User: What surface does this 70-residue minibinder cover on its target, a GAF domain-containing protein from an Acidobacteriota bacterium?

Target: MEGALTDRRYLALGRVAEMLSKGSDLDALLVPVLAAALEAVPAAQKGSILFWDEVFQTLHVSHVIGYDDPRASKATFPVTRGYAARCARERRPLVIADARRDDDIRYDGEIEELRAIRSAVLAPLLAGSRLLGVISLDSVVPGAFDENDTAMLMNVRLQRDLARYPVPSKMSD

Starting binder: DLDLQALLIIIFYLKELQNASSEEEKEEQIEQGKKEYKEFLKDNGVSDEDIEEEVEEVEELFRAYKKKIS

The predicted pose of the binder on its target:
Amino acid sequence: MEGALTDRRYLALGRVAEMLSKGSDLDALLVPVLAAALEAVPAAQKGSILFWDEVFQTLHVSHVIGYDDPRASKATFPVTRGYAARCARERRPLVIADARRDDDIRYDGEIEELRAIRSAVLAPLLAGSRLLGVISLDSVVPGAFDENDTAMLMNVRLQRDLARYPVPSKMSD
Amino acid sequence: DLDLQALLIIIFYLKELQNASSEEEKEEQIEQGKKEYKEFLKDNGVSDEDIEEEVEEVEELFRAYKKKIS
Repeated sequence: MEGALTDRRYLALGRVAEMLSKGSDLDALLVPVLAAALEAVPAAQKGSILFWDEVFQTLHVSHVIGYDDPRASKATFPVTRGYAARCARERRPLVIADARRDDDIRYDGEIEELRAIRSAVLAPLLAGSRLLGVISLDSVVPGAFDENDTAMLMNVRLQRDLARYPVPSKMSD
Repeated sequence: DLDLQALLIIIFYLKELQNASSEEEKEEQIEQGKKEYKEFLKDNGVSDEDIEEEVEEVEELFRAYKKKIS
């Protein structure tokens, strides 16, 4: 086995393999992903990753940051309602200037923290033409985001966070 | 470099493997995951040599996970 972790292009795959070997569930893999997205978009106060369920035509929240209500991490949304669903249908990044304005995107459910959201920036998760899900970054402040934030969200890199692994030969480079 | 979207593709297909109900479905998800990961890399300008290597590594990850959950 090569003694140094010299193949740095696989650091993310190595991290995934390590987390899975430790018995971490798949949702734990989303923590550094969502954290990196939040760091890239400073106006964001909350974030969520939603995965698409083709059978039920719904988006399922898989992971959140910035929510205290545990129901937020298990919420589901039909493809016909909400700004995450709009992002999924349009298959392109989206800025929501005021989440309370349009009836078809306004959340009126039981979770107060979701009702409090006023603006969002979103990116679809696509593999070719196939929709995999949506990442959403949100704020209780109206108009917190602009098109630069969609660009930053689409281009988040995780290399630095994954390099926090101890790398024995880092100093010898 | 591995970006957020590349990692989410991998995680999505790991979740599809976990949810699959048959060995045939698991094989379909592995092959679909390899195809979509390859296409993502091509769309982002990754060289053919690096694509081949990345796809082999992600396949090894998918198959190790499939074995672990079986």

Expert: It covers a largely hydrophobic surface formed by the target's helices (L20, L26, L30, V33), strands (F51, L125, L132) and V156–Q159 loop. All structures and binding effects here are computed, not measured. Each mutant is compared with the template, the best design so far, and substitutions always name binder residues.

User: What does Y13W/E16A do?

Expert: Y13 hydrogen-bonds to target R130, which E16 only grazes. Predicted affinity is about the same, so the template stays. The binder shifts, leaving W13 brushing R130 and A16 without a steady partner. That hydrogen bond appears dispensable.

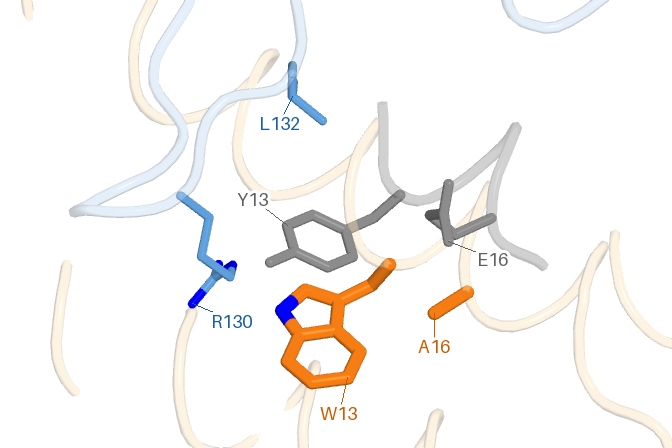
Y13W/E16A near target R130 and L132, with old side chains gray, new ones orange and target residues blue. Dashes in these pictures mark polar contacts in a single prediction; the text counts only contacts that most of the models share.

User: And E54R?

Expert: E54, in the third helix, lightly touches target R9 and L13. No real change in affinity is expected. In a shifted pose, R54 hydrogen-bonds to target Y10 but approaches the positive R9, so attraction and repulsion may cancel.

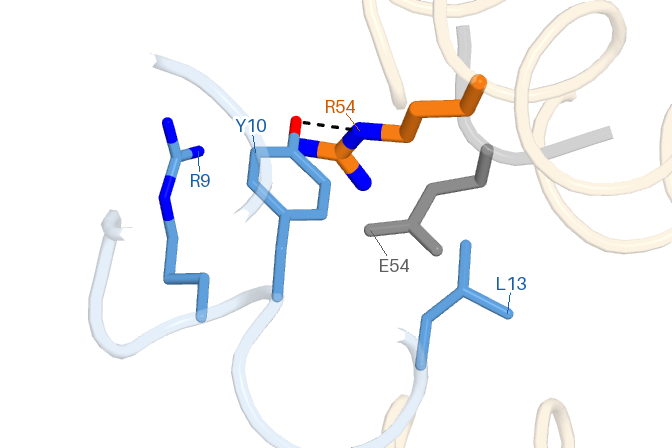
E54R beside target R9, Y10 and L13.

User: What about L4N/F12R?

Expert: In the first helix, L4 rests on target V33 and V156, with a backbone hydrogen bond to the latter, while F12 meets target F51, R130 and L132. This mutant is predicted to bind more weakly. No reliable pose emerges. Polar groups probably suit these greasy patches poorly, though neither substitution is isolated.

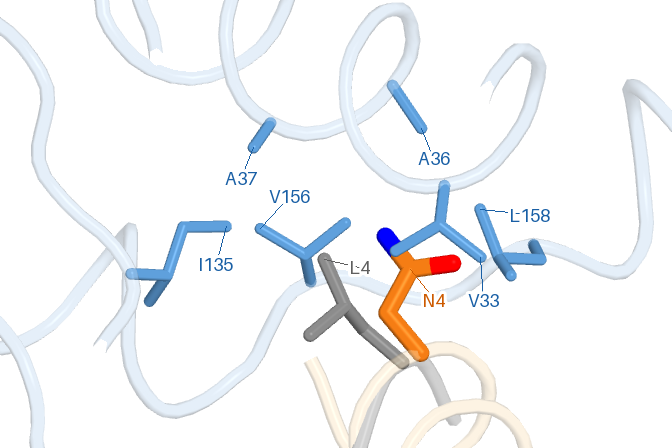
L4N overlaid on the template's pose, near target V33 and V156.

User: How does D1F/L14E fare?

Expert: D1 touches target Q159, and L14 lies against target L20 and L26. The pair is expected to reduce affinity sharply. There is no trustworthy pose to inspect, but burying a carboxylate between leucines is a plausible cost.

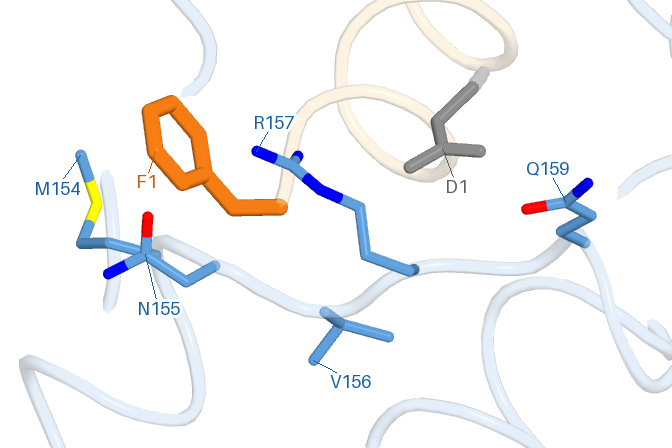
D1F overlaid on the template's pose, near target R157 and Q159.

User: What happens with L2I?

Expert: L2, in the N-terminal loop, forms a backbone hydrogen bond with target L158. The substitution is expected to enhance affinity, and this mutant becomes the template. I2 keeps that bond and adds contacts with target A12, R160 and L162, suggesting that its branching fits better. Binder E36 also gains a salt bridge to target R130.

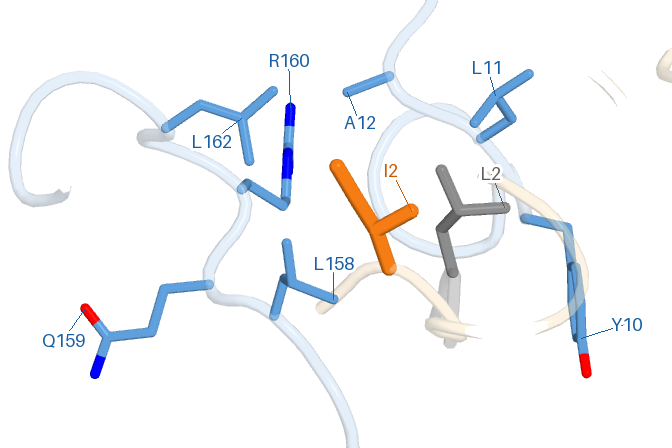
L2I among target A12, L158, R160 and L162.

User: And L4T/Y13F?

Expert: L4 sits against target V33, V156 and L158, and Y13 hydrogen-bonds to target R130. Weaker binding is predicted. The binder shifts, and F13 still meets R130, but T4 trades hydrophobic packing for a hydrogen bond to the L158 backbone. Losing leucine's nonpolar bulk could explain both this and the L4N/F12R result.

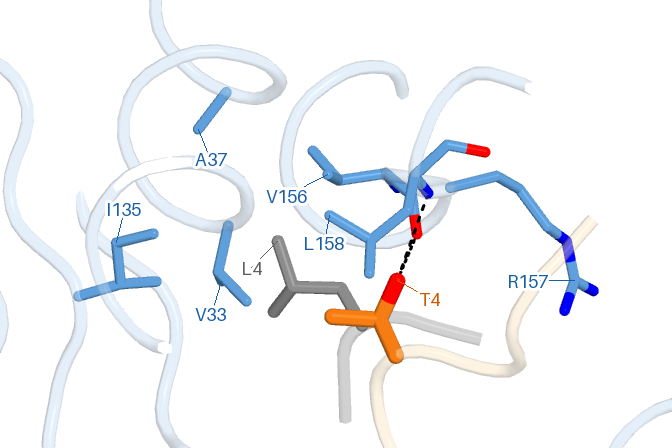
L4T near target V33, V156 and L158.

User: What does Y65F do?

Expert: Y65, in the third helix, leans on target L20 and L26. Predicted affinity hardly moves, so tyrosine stays. F65 touches the same leucines, implying that the hydroxyl contributes little.

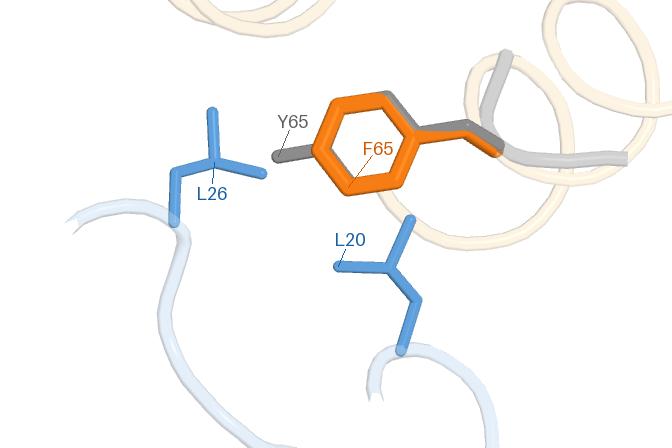
Y65F beside target L20 and L26.

User: How about E54Q/E57D?

Expert: Both glutamates touch target R9, with E57 forming a salt bridge to it and also reaching target L13. The mutant is expected to bind about as well as the template. Q54 has no lasting contact, while D57 hydrogen-bonds to target Y10, perhaps offsetting the lost bridge.

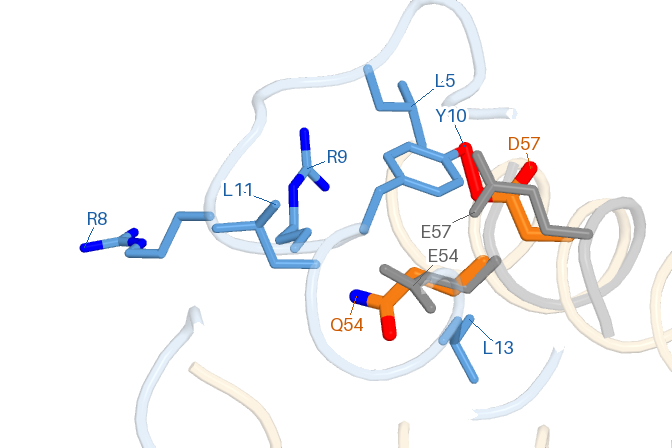
E54Q/E57D near target R9, Y10 and L13.

User: And Q5V/F40Y?

Expert: Q5 contacts target L125, and F40, in the second helix, contacts target Y10. Together the substitutions are expected to reduce affinity. V5 merely skims target L126, and Y40 skims target R9. Looser packing at either site could be responsible.

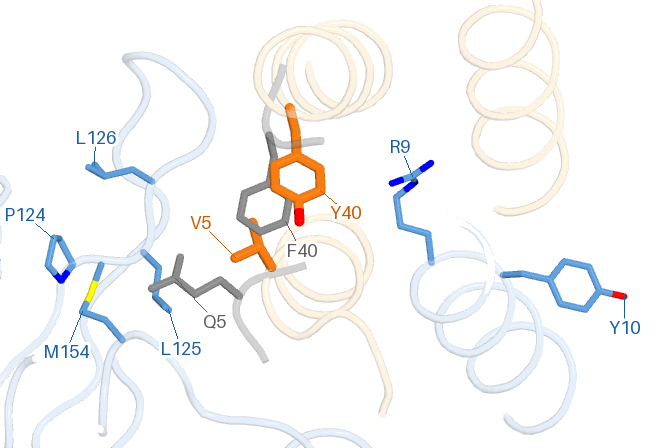
Q5V/F40Y with target R9, Y10, L125 and L126.

User: What happens with E57Y?

Expert: E57 pairs with target R9 and lies against L13 in the same helix. This mutant is predicted to bind more weakly. Y57 touches target L13 and G14. The salt bridge is gone, but E54Q/E57D tolerates that loss, so the bulky ring may be the problem.

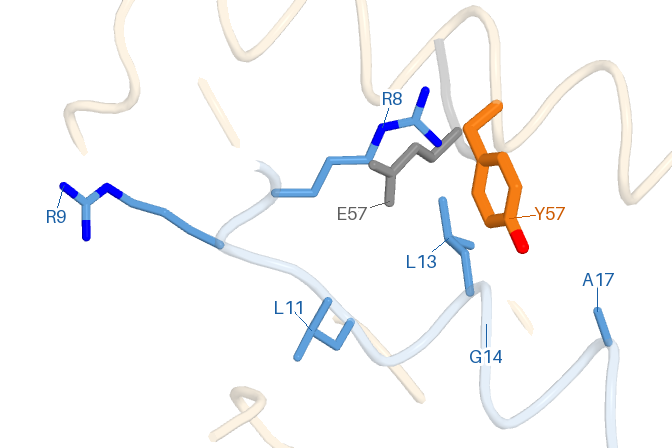
E57Y near target R9, L13 and G14.

User: What about D3N/L8Y?

Expert: D3 touches target Y10 and forms a salt bridge with target R157, while L8 nestles among target V33, I49 and L125. Much weaker binding is predicted. N3 still touches R157 without the charge pairing, and Y8 meets target L30, F51, L125 and L132. Tyrosine may be too large or polar for leucine's spot, though the two effects are not separated.

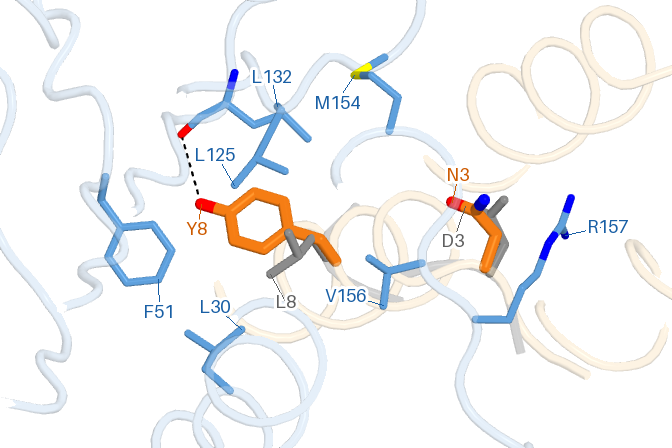
D3N/L8Y with target F51, L125 and R157.

User: How does A6I/L8R fare?

Expert: A6 touches target Y10, and L8 occupies that same hydrophobic spot. The pair is expected to reduce affinity greatly. No dependable pose results, but forcing arginine's charge among nonpolar residues is a likely cause.

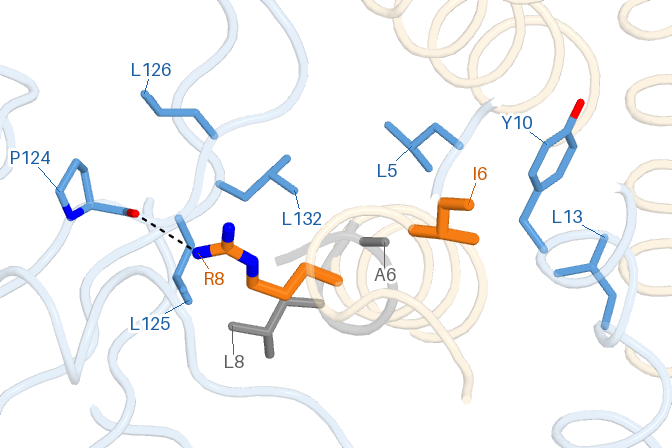
A6I/L8R with target Y10, L125 and L132.

User: And L8W/E54D?

Expert: L8 contacts target V33, I49 and L125, and E54 touches target R9. The mutant is predicted to bind more weakly. W8 loses V33 and spreads onto target L30, F51 and L132, while D54 has no steady partner. Binder L4 loses its backbone bond to target V156, so the large ring may disturb its neighbours.

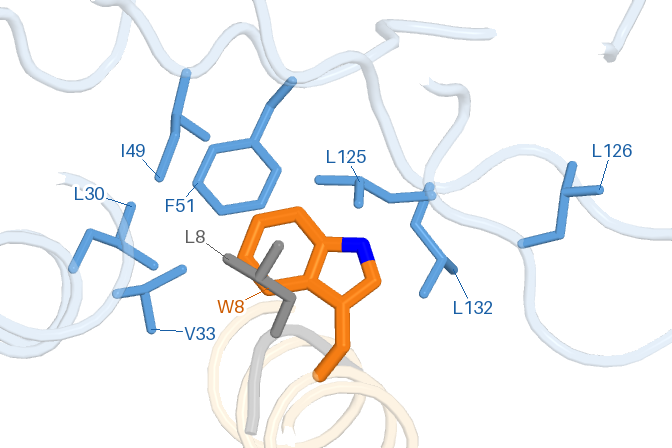
L8W among target L30, I49, F51 and L125.

User: What does D3S/E57L do?

Expert: D3 and E57 form salt bridges with target R157 and R9, respectively. Tighter binding is predicted, making this the new template. S3 only brushes the target loop, L57 lies against target Y10 and M171, and binder D1 takes over the R157 bridge. Nonpolar packing and that replacement bridge may together outweigh the losses.

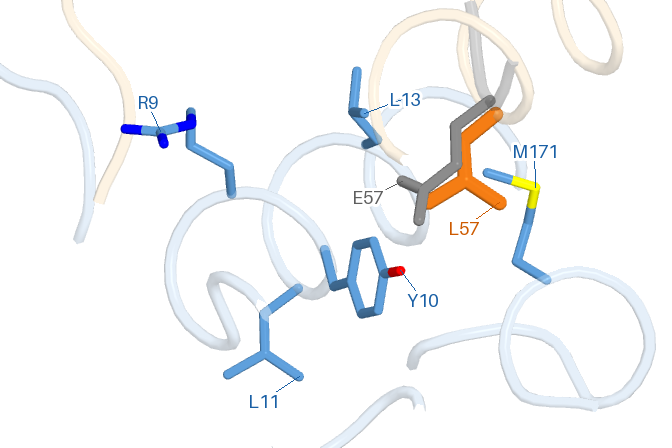
E57L near target R9, Y10 and M171.

User: How about S3E/F12K?

Expert: S3 grazes target V156 through L158, and F12 rests on target F51, R130 and L132. A large drop in affinity is expected. The pose shifts, with E3 bridging to target R8 and R15. K12 keeps F51 and hydrogen-bonds to the backbone of target W52, but leaves R130 and L132. The new polar bonds apparently cannot repay the displaced binder or lost aromatic packing.

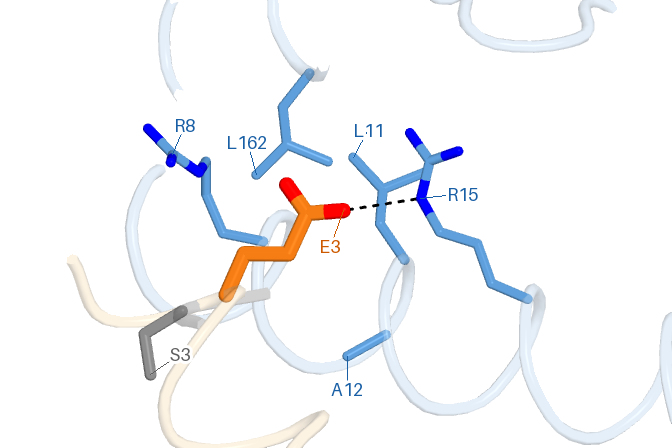
S3E near target R8 and R15, with the template overlaid on the new pose.

User: And Q5I/E27D?

Expert: In this template, Q5 hydrogen-bonds to the backbone of target M154, and binder E27 has no steady target contact. The mutant is predicted to bind far more tightly and becomes the template. I5 settles on target L125, and binder L4 gains contacts with target A37 and L158. Binder D27 still has no partner, so Q5I is the likelier cause, though it is not isolated. Isoleucine may reach a surface that the shorter valine misses.

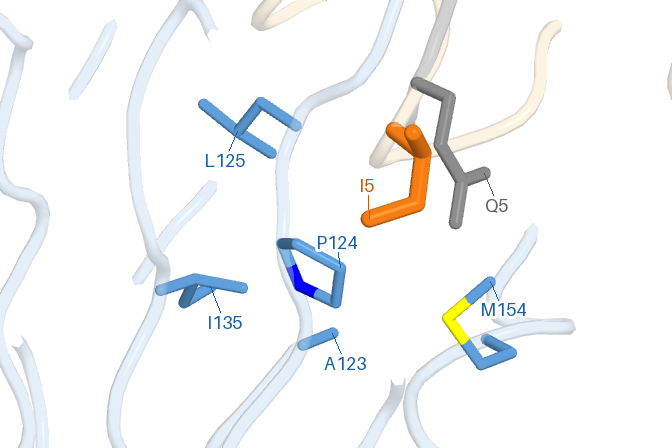
Q5I beside target P124, L125 and M154.

User: Which design is best overall?

Expert: The one carrying L2I/D3S/Q5I/E27D/E57L, which is predicted to bind far more tightly than the starting binder.

Its sequence: DISLIALLIIIFYLKELQNASSEEEKDEQIEQGKKEYKEFLKDNGVSDEDIEEEVELVEELFRAYKKKIS

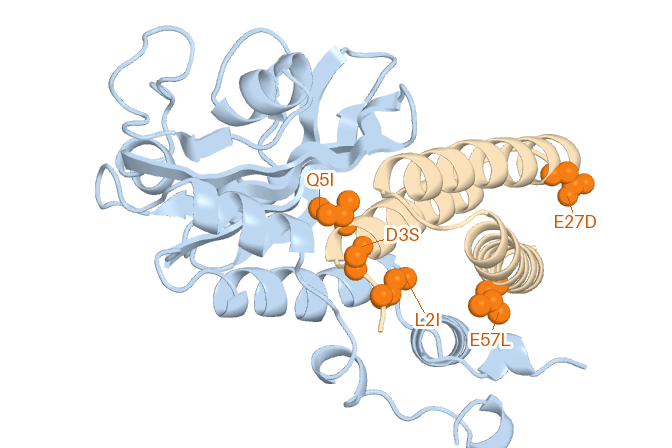
The final complex, with the target pale blue, the binder pale orange and substituted side chains as orange spheres.

User: So what does this target want from a binder?

Expert: The predictions favor a hydrophobic face on the binder's first helix, with leucine at 4, 8 and 14, isoleucine at 5 and phenylalanine at 12, although that evidence comes from paired substitutions. Binder L7, I9 and I11 complete the face, and K15 pairs with target D27, but none of these is varied.

They also favor isoleucine at binder position 2, with backbone hydrogen bonds from positions 2 and 4 to the target loop. In the third helix, leucine at 57 is favored alongside serine at 3 in the loop, and either tyrosine or phenylalanine serves at 65. Binder positions 16 and 54 appear tolerant.

The modelled results argue against polar or charged residues at 4, 8, 12 and 14, and against large aromatic rings at 8 or tyrosine at 57. Nonpolar side chains of fitting size and shape seem to matter more here than extra salt bridges.